User: The target is a GntR family transcriptional regulator from Gammaproteobacteria, possibly just one domain of it.

Target sequence: MTNLTITQIEEKLCAIIADVKRIASNDVSLNANDDFINKYHLTSMDAVSLSVRISEDFGFGFGQEAEDIDGLASFGSLTQLIQKRVA

Starting minibinder: SSKKKKSKKKEKKVSKKEKKFYKNLVKLAALFAKFFLKRSSGKKVSKKDLKKFKKELKERVDILIQQKDVSLEDVLDVMEDVADEFLEKILK

This is the structural model for those sequences.
């Protein structure tokens, strides 16, 4: 019964985004409605790297379902998607 | 006269798990290229172009992962080259 909180998921995601963009974790600041792709200028291959790291850190295959792309709409939609997949 | 240095990673049969991982990686790259092109330029990628892109990615990845000492970084580098060519073609 591993129940990650939204806050725990958010912290992990910010660390992953920081790692993918090679910036300090403290420099990543995101709220639920933020378009993190635009804010941090993620490329399509950055998104592939992000997907690999999400799969590793949360233990599911991100990108295996068509709906996973919809999670990329905002930071909040991504955290909610992850919470749903790890539940 | 020649010395056969033992390769750490022989030319190998790719495991079922490894094949699945890279198949999913190619699928992700195609999905994200389509998504990002629509977001950034409004360009809609034709099914034909996307299918060709996925096929090119798969062919290049399949060749790479059969080689010894190939890392994920090596595969991602090749995929980025293919993606850059694809983007250039779509954006003219």
């Amino acid at each position: 019964m591993t129940n990650l909180t939204i806050t725990q998921i958010e912290e992990k995601l910010c660390a992953i985004i920081a790692d993918v963009k090679r910036i300090a974790s403290n420099d990543v600041s995101l709220n639920a409605n933020d378009d993190f792709i635009n804010k941090y200028h993620l490329t399509s291959m950055d998104a592939v790297s992000l997907s690999v790291r999400i799969s590793e850190d949360f233990g599911f295959g991100f990108g295996q379902e068509a709906e996973d792309i919809d999670g990329l709409a905002s930071f909040g939609s991504l955290t909610q998607l992850i919470q749903k997949r790890v539940a | 006269s020649s010395k056969k240095k033992k390769s750490k990673k022989k030319e190998k049969k790719v495991s079922k798990k490894e094949k699945k991982f890279y198949k999913n990686l190619v699928k992700l790259a195609a999905l994200f290229a389509k998504f990002f092109l629509k977001r950034s330029s409004g360009k809609k990628v034709s099914k034909k172009d996307l299918k060709k892109f996925k096929k090119e990615l798969k062919e290049r990845v399949d060749i790479l992962i059969q080689q010894k000492d190939v890392s994920l970084e090596d595969v991602l580098d090749v995929m980025e080259d293919v993606a850059d060519e694809f983007l250039e073609k779509i954006l003219k």

Advisor: All structures and changes in binding described here are predicted, not measured.

User: What do p.Phe32Leu and p.Phe36Leu do together in the binder's first helix?

Advisor: They are expected to hurt badly. Phe32 lies against the target's Ser44, Ala47, Val48, Ser51, Ile69 and Leu72, while Phe36 covers its Ile37, Leu42, Thr43, Ser44 and Ala47. With both rings replaced, no reliable complex emerges, perhaps because two leucines cannot fill this largely nonpolar surface.

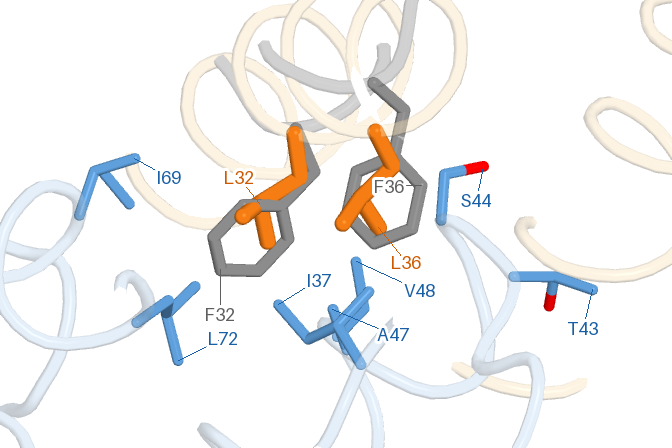
Positions of p.Phe32Leu and p.Phe36Leu near target Ile37, Ala47, Val48 and Ile69, with old side chains gray, new ones orange and target residues blue. Here and below, any dashes link polar atoms that lie close in one sampled model; the text follows the consensus of the predictions, so the two can differ.

User: And p.Phe32Leu alone?

Advisor: Predicted binding hardly changes. Leucine keeps the target's Ala47, Val48 and Ile69, though it reaches less far and the binder's Leu31 slips off Ile69. The previous loss therefore seems to involve Phe36, alone or in combination. The starting sequence remains the working design.

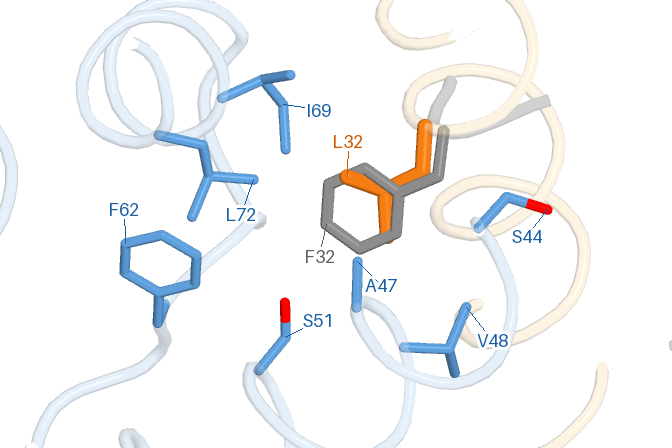
The site of p.Phe32Leu, with target Ala47, Val48, Ser51 and Ile69.

User: What about p.Leu28Asp, p.Leu31Lys and p.Leu76Arg?

Advisor: This mutant is expected to hurt greatly. Leu28 rests on the target's Gly63 and Leu31 on its Ile69, while Leu76, in the third helix, grazes its Met45, Val48 and Ser49. No dependable placement is found afterward. Burying charge may be the cost, but the mutations cannot be separated.

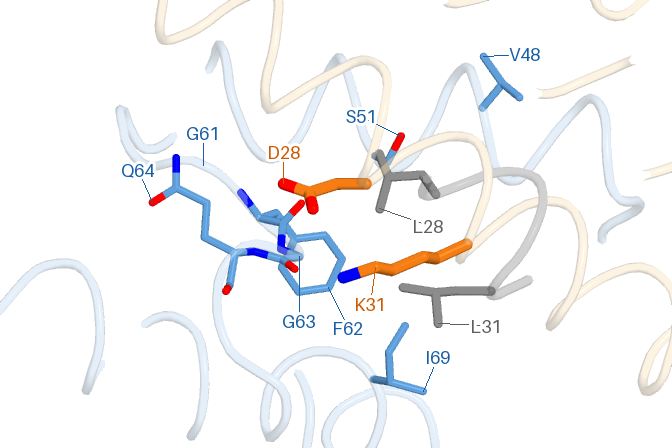
Mutations p.Leu28Asp and p.Leu31Lys near target Val48, Gly63 and Ile69.

User: How does p.Ala83Glu fare?

Advisor: It is expected to help, and it enters the working design. Alanine at this third-helix position has no lasting contact, whereas the longer glutamate hydrogen-bonds to the target's Ser44, the likely source of the gain. The binder's Leu76 also takes over from Leu25 against target Val48.

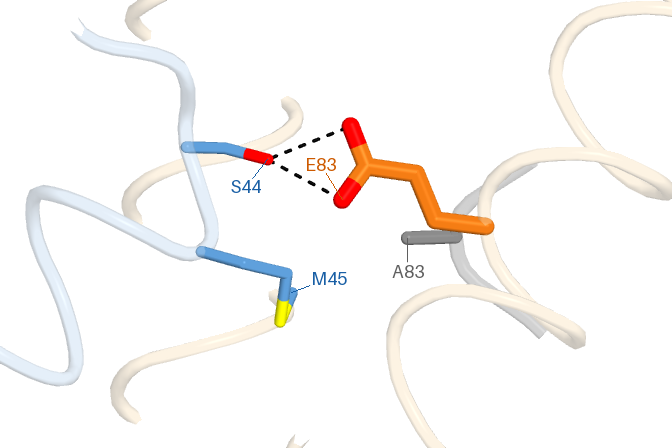
Mutation p.Ala83Glu beside target Ser44 and Met45.

User: What happens with p.Phe35Lys and p.Leu72Ile?

Advisor: The pair is expected to hurt severely and is dropped. The binder's Phe35 sits on target Ile69, and its Leu72 on target Val52, but the mutant has no convincing docked arrangement. Lysine removes a nonpolar ring and isoleucine branches closer to the backbone, so either could spoil the fit.

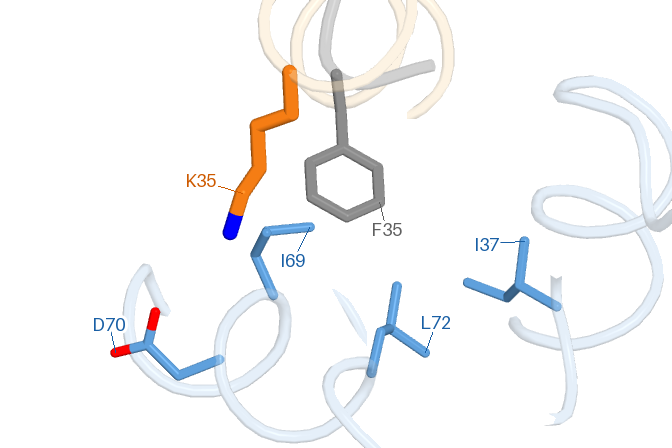
Mutation p.Phe35Lys, overlaid on the earlier design's pose, near target Ile37, Ile69 and Leu72.

User: And p.Ala29Tyr?

Advisor: Expect it to hurt a great deal. Ala29, in the first helix, only brushes the target's Met45 and Val48. Tyrosine presses against both and Ser44, but the binder's Phe32 loses Ser44, Met79 loses Met45, and Leu76 shifts from Val48 to Met45. The ring probably crowds its neighbors, so Ala29 stays.

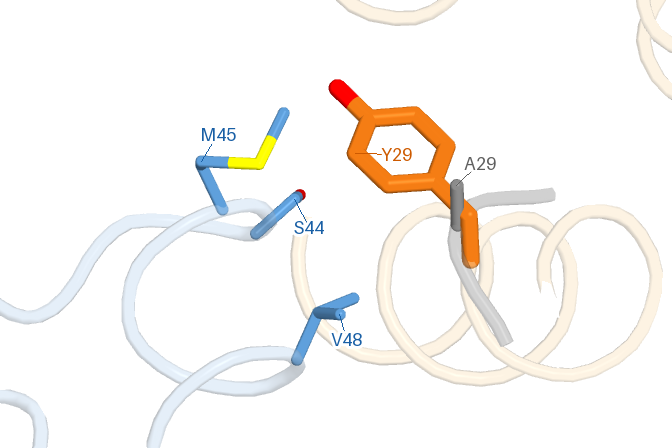
Mutation p.Ala29Tyr with target Ser44, Met45 and Val48.

User: What do p.Asn24Gln, p.Ala29Gly and p.Glu83Gly do?

Advisor: Together they are expected to hurt markedly. Position 24 loses its faint touch on target Gln64, Gly29 still skims Met45 and Val48, and Gly83 cannot make the hydrogen bond to Ser44. The binder's Leu25 regains Val48, but Phe36 leaves Leu42. The missing bond and two helix-loosening glycines are plausible causes, and none of this is kept.

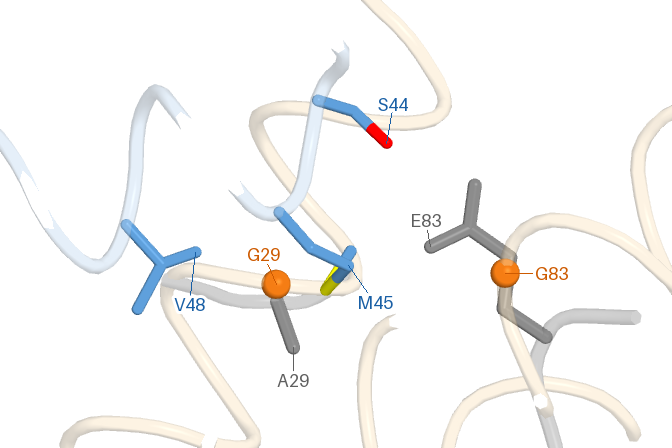
Mutations p.Ala29Gly and p.Glu83Gly near target Ser44, Met45 and Val48.

User: How about p.Phe32Leu with p.Arg39Lys?

Advisor: This combination is expected to help, and both join the working design. Leu32 holds the target's Ala47, Val48 and Ile69 while giving up its Ser44 and Leu72. Lys39, in the first helix, keeps arginine's salt bridge to target Asp35 and its contact with Ile37, and the binder's Leu25 returns to Val48. These contacts do not clearly explain the gain. Leu32 was neutral before Glu83 arrived, but Lys39 is untested alone, so neither earns sole credit.

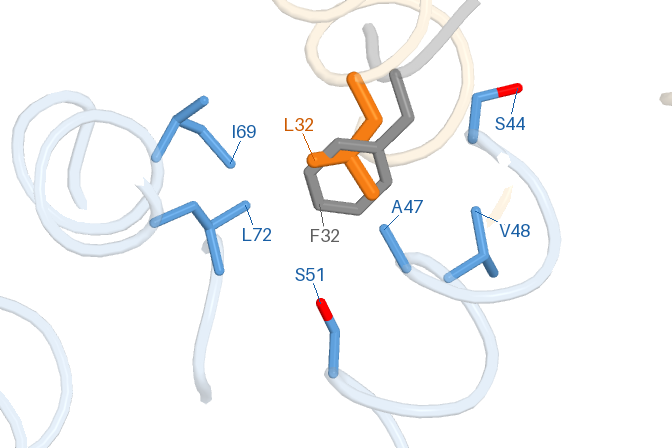
Mutation p.Phe32Leu among target Ser44, Ala47, Val48, Ile69 and Leu72.

User: What comes of p.Phe36Ile, p.Leu76Trp and p.Glu80Trp?

Advisor: They are expected to hurt substantially, so the working design stands. Ile36 retains most of phenylalanine's partners but misses target Leu42. Trp76 spreads from the target's Val48 onto Met45 and Val52, and Trp80 meets Met45 as glutamate did. Losing the ring at 36 or forcing in bulky tryptophans may outweigh the added contact.

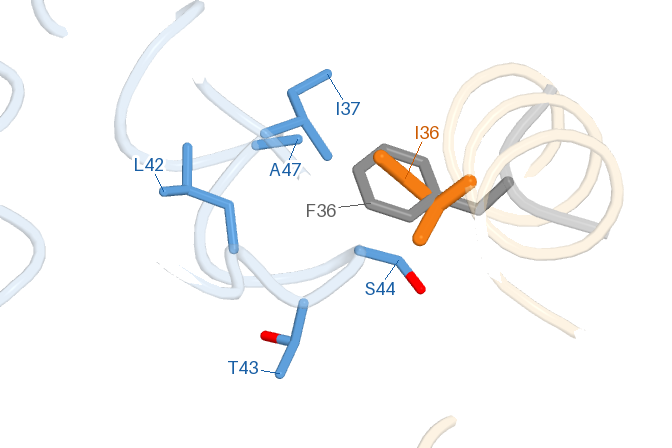
Mutation p.Phe36Ile against target Ile37, Leu42, Thr43, Ser44 and Ala47.

User: And p.Leu31Lys, p.Val78Ala and p.Met79Phe?

Advisor: These are expected to help, and all are carried forward. Lys31 still lies along target Ile69 and adds a hydrogen bond to the Gly63 backbone, which suits a long nonpolar stem with a polar tip. Phe79 replaces methionine against target Met45, while position 78 stays out of contact. The binder's Leu72 gains Val52, Leu76 gains Ser49, and Glu83 replaces Glu80 on Met45. The credit cannot be divided, but the earlier loss involving Lys31 now points more toward Asp28 or Arg76.

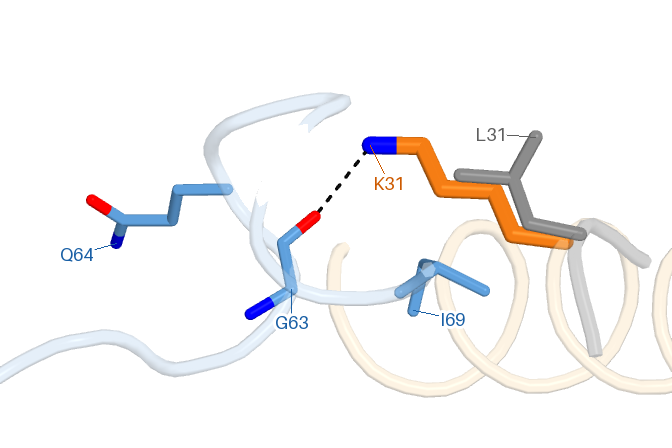
Mutation p.Leu31Lys by target Gly63, Gln64 and Ile69.

User: What about p.Lys39Asp, p.Glu73Gln and p.Leu76Arg?

Advisor: The mutant is expected to hurt heavily and is set aside. Lys39 pairs with target Asp35, the third helix's Glu73 pairs with target Arg22, and Leu76 lies on Val48 and Ser49. No trustworthy complex is modelled afterward. Aspartate could repel Asp35, glutamine removes a complementary charge, and arginine brings charge to a partly nonpolar patch.

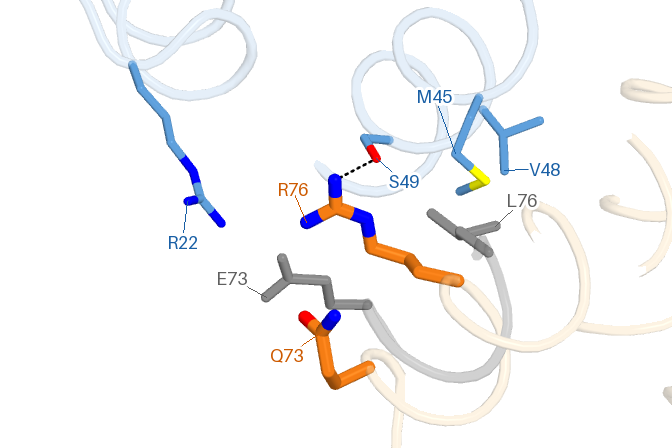
Mutations p.Leu76Arg and p.Glu73Gln near target Arg22, Met45, Val48 and Ser49.

User: Do p.Lys3Leu and p.Leu37Ile matter?

Advisor: No real change is expected, and they are not adopted. Binder position 3 is in a loop and 37 is in the first helix, and neither engages the target steadily before or after.

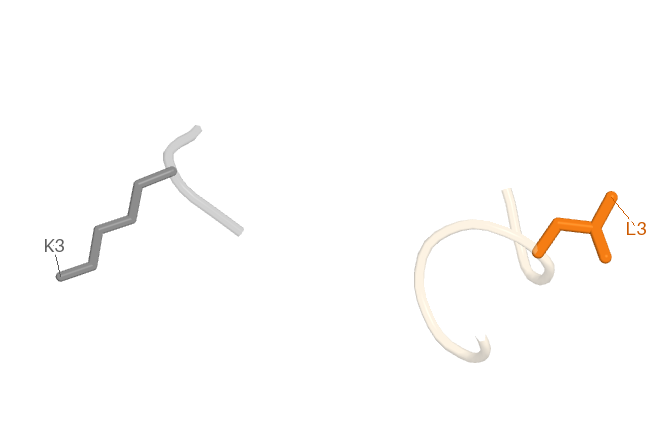
Mutation p.Lys3Leu, with the old binder overlaid on the new pose and no target residue close enough to draw.

User: What do p.Leu72Val, p.Glu73Gln and p.Leu76Phe do?

Advisor: They are expected to hurt considerably and are left out. The shorter Val72 no longer reaches target Val52, and Gln73 loses the salt bridge to Arg22. Phe76 keeps leucine's partners, Val48 and Ser49. The lost contacts may have steadied the third helix, though the larger ring could also fit poorly.

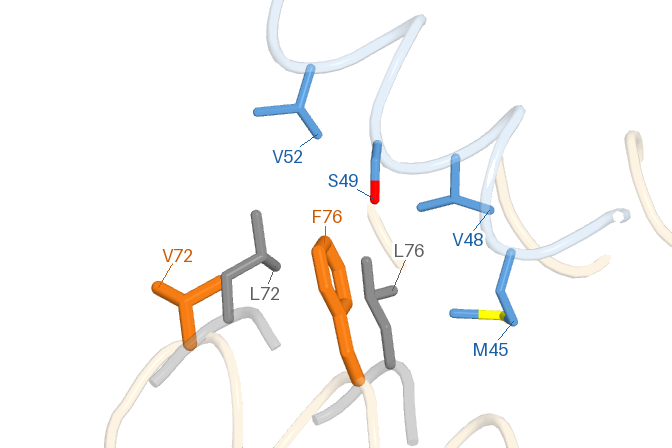
Mutations p.Leu76Phe and p.Leu72Val with target Met45, Val48, Ser49 and Val52.

User: And p.Glu80Lys?

Advisor: It should make little difference, so Glu80 stays. Either side chain only grazes target Met45, which probably explains why reversing the charge is tolerated.

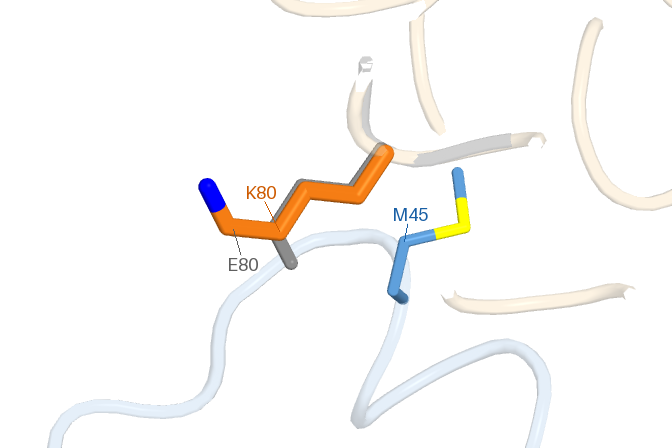
Mutation p.Glu80Lys near target Met45.

User: How does p.Leu72Phe do?

Advisor: The prediction is essentially unchanged, and leucine is retained. Phenylalanine covers target Val52 as leucine does, while the binder's Glu80 gains Met45 and Leu76 loses Ser49. There appears to be room for a ring, but no reward.

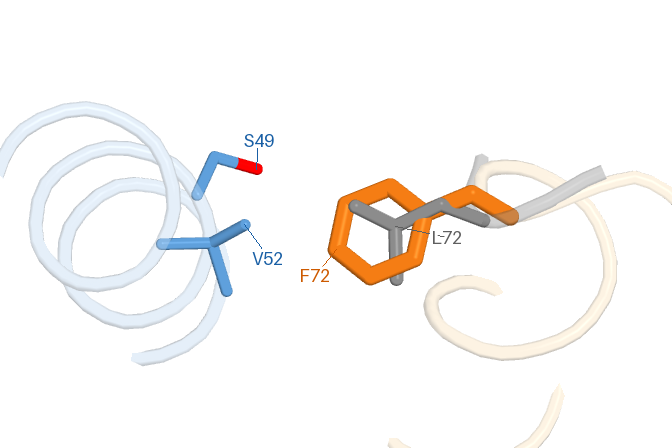
Mutation p.Leu72Phe beside target Ser49 and Val52.

User: What if p.Ser41His, p.Leu72Phe and p.Glu80Lys are combined?

Advisor: The expected effect is neutral, leaving the working design as it is. Position 41, in the first helix, stays clear of the target, Phe72 holds its Val52, and Lys80 skims its Met45. The binder's Leu76 loses Ser49 and Glu73 loses Arg22, suggesting that this salt bridge is dispensable here.

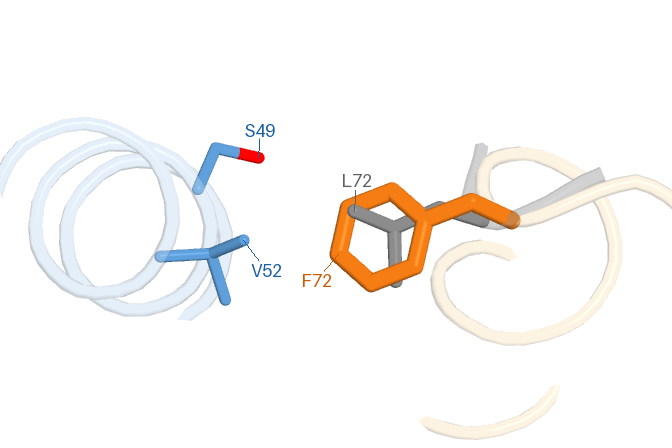
Mutation p.Leu72Phe in the combined mutant, with target Ser49 and Val52.

User: What about p.Phe35Tyr, p.Phe36Ser and p.Leu72Pro?

Advisor: They are expected to hurt sharply and are discarded. Phe35 lies on the target's Ile69 and Leu72, Phe36 spans its patch from Ile37 to Ala47, and the binder's Leu72 meets Val52. The mutant finds no credible binding position. Serine removes a broad nonpolar face, proline may kink the third helix, and tyrosine adds a hydroxyl beside nonpolar partners, so any could contribute.

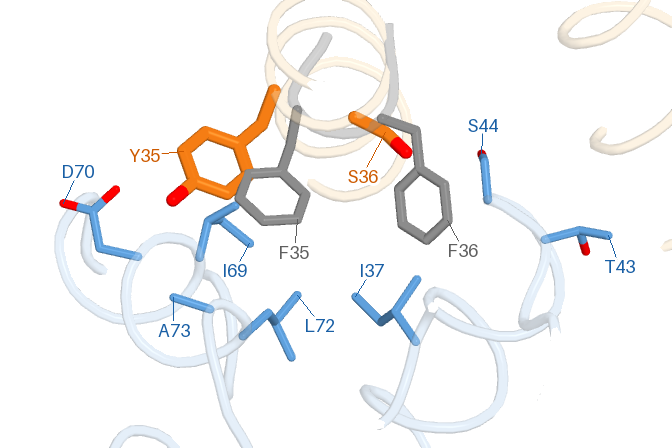
Mutations p.Phe36Ser and p.Phe35Tyr, overlaid on the earlier design's pose, near target Ile37, Ser44, Ile69 and Leu72.

User: And p.Lys3Leu alone?

Advisor: Predicted binding stays about level, and Lys3 remains. Neither residue in this loop makes a lasting contact with the target.

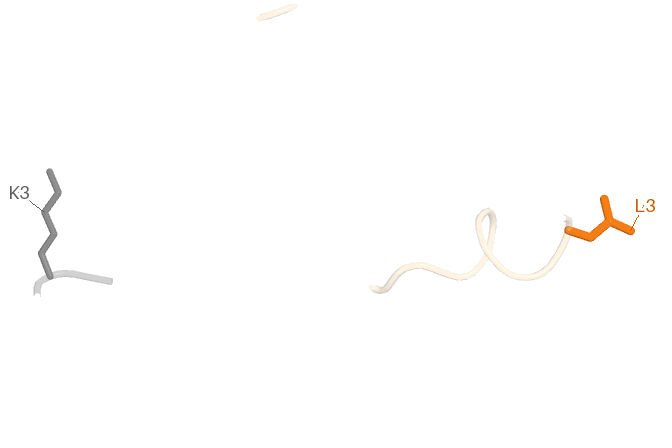
Mutation p.Lys3Leu alone, with the old binder overlaid on the new pose and no target residue within drawing range.

User: Which design comes out best, and what does this target want?

Advisor: The best carries p.Leu31Lys, p.Phe32Leu, p.Arg39Lys, p.Val78Ala, p.Met79Phe and p.Ala83Glu. It is predicted to bind far better than the start, with a confidently modelled interface.

Final sequence: SSKKKKSKKKEKKVSKKEKKFYKNLVKLAAKLAKFFLKKSSGKKVSKKDLKKFKKELKERVDILIQQKDVSLEDVLDAFEDVEDEFLEKILK

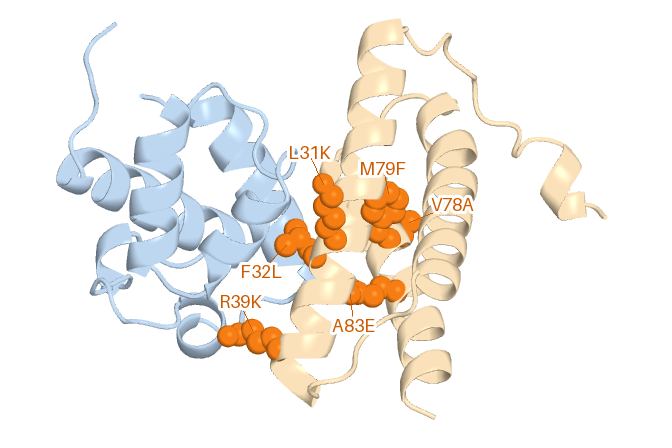
The final complex, with the target pale blue, the binder pale orange and side chains that differ from the start as orange spheres.

The predictions favor a nonpolar core supplied by two binder helices. In the first, Phe36 covers the target's Ile37 and Leu42 to Ala47, Phe35 meets its Ile69 and Leu72, and leucine suffices at 32 against Ala47, Val48 and Ile69. The binder's Phe21, Leu25 and Leu28 extend this face over target Val52, Val48 and Ser51. In the third helix, they favor leucine or phenylalanine at 72 against Val52, leucine at 76 against Val48 and Ser49, and phenylalanine at 79 against Met45.

Around that core, they favor long polar side chains with partners on the target: Glu83 for Ser44, Lys31 for the Gly63 backbone, Lys39 for Asp35 and, less certainly, Glu73 for Arg22.

They disfavor tyrosine in the tight space at binder position 29. On evidence from combined mutations only, they also argue against replacing Phe35 or Phe36, putting charge at 28, charge or bulk at 76, an acid at 39, valine, isoleucine or proline at 72, and glycines in the contacting helices.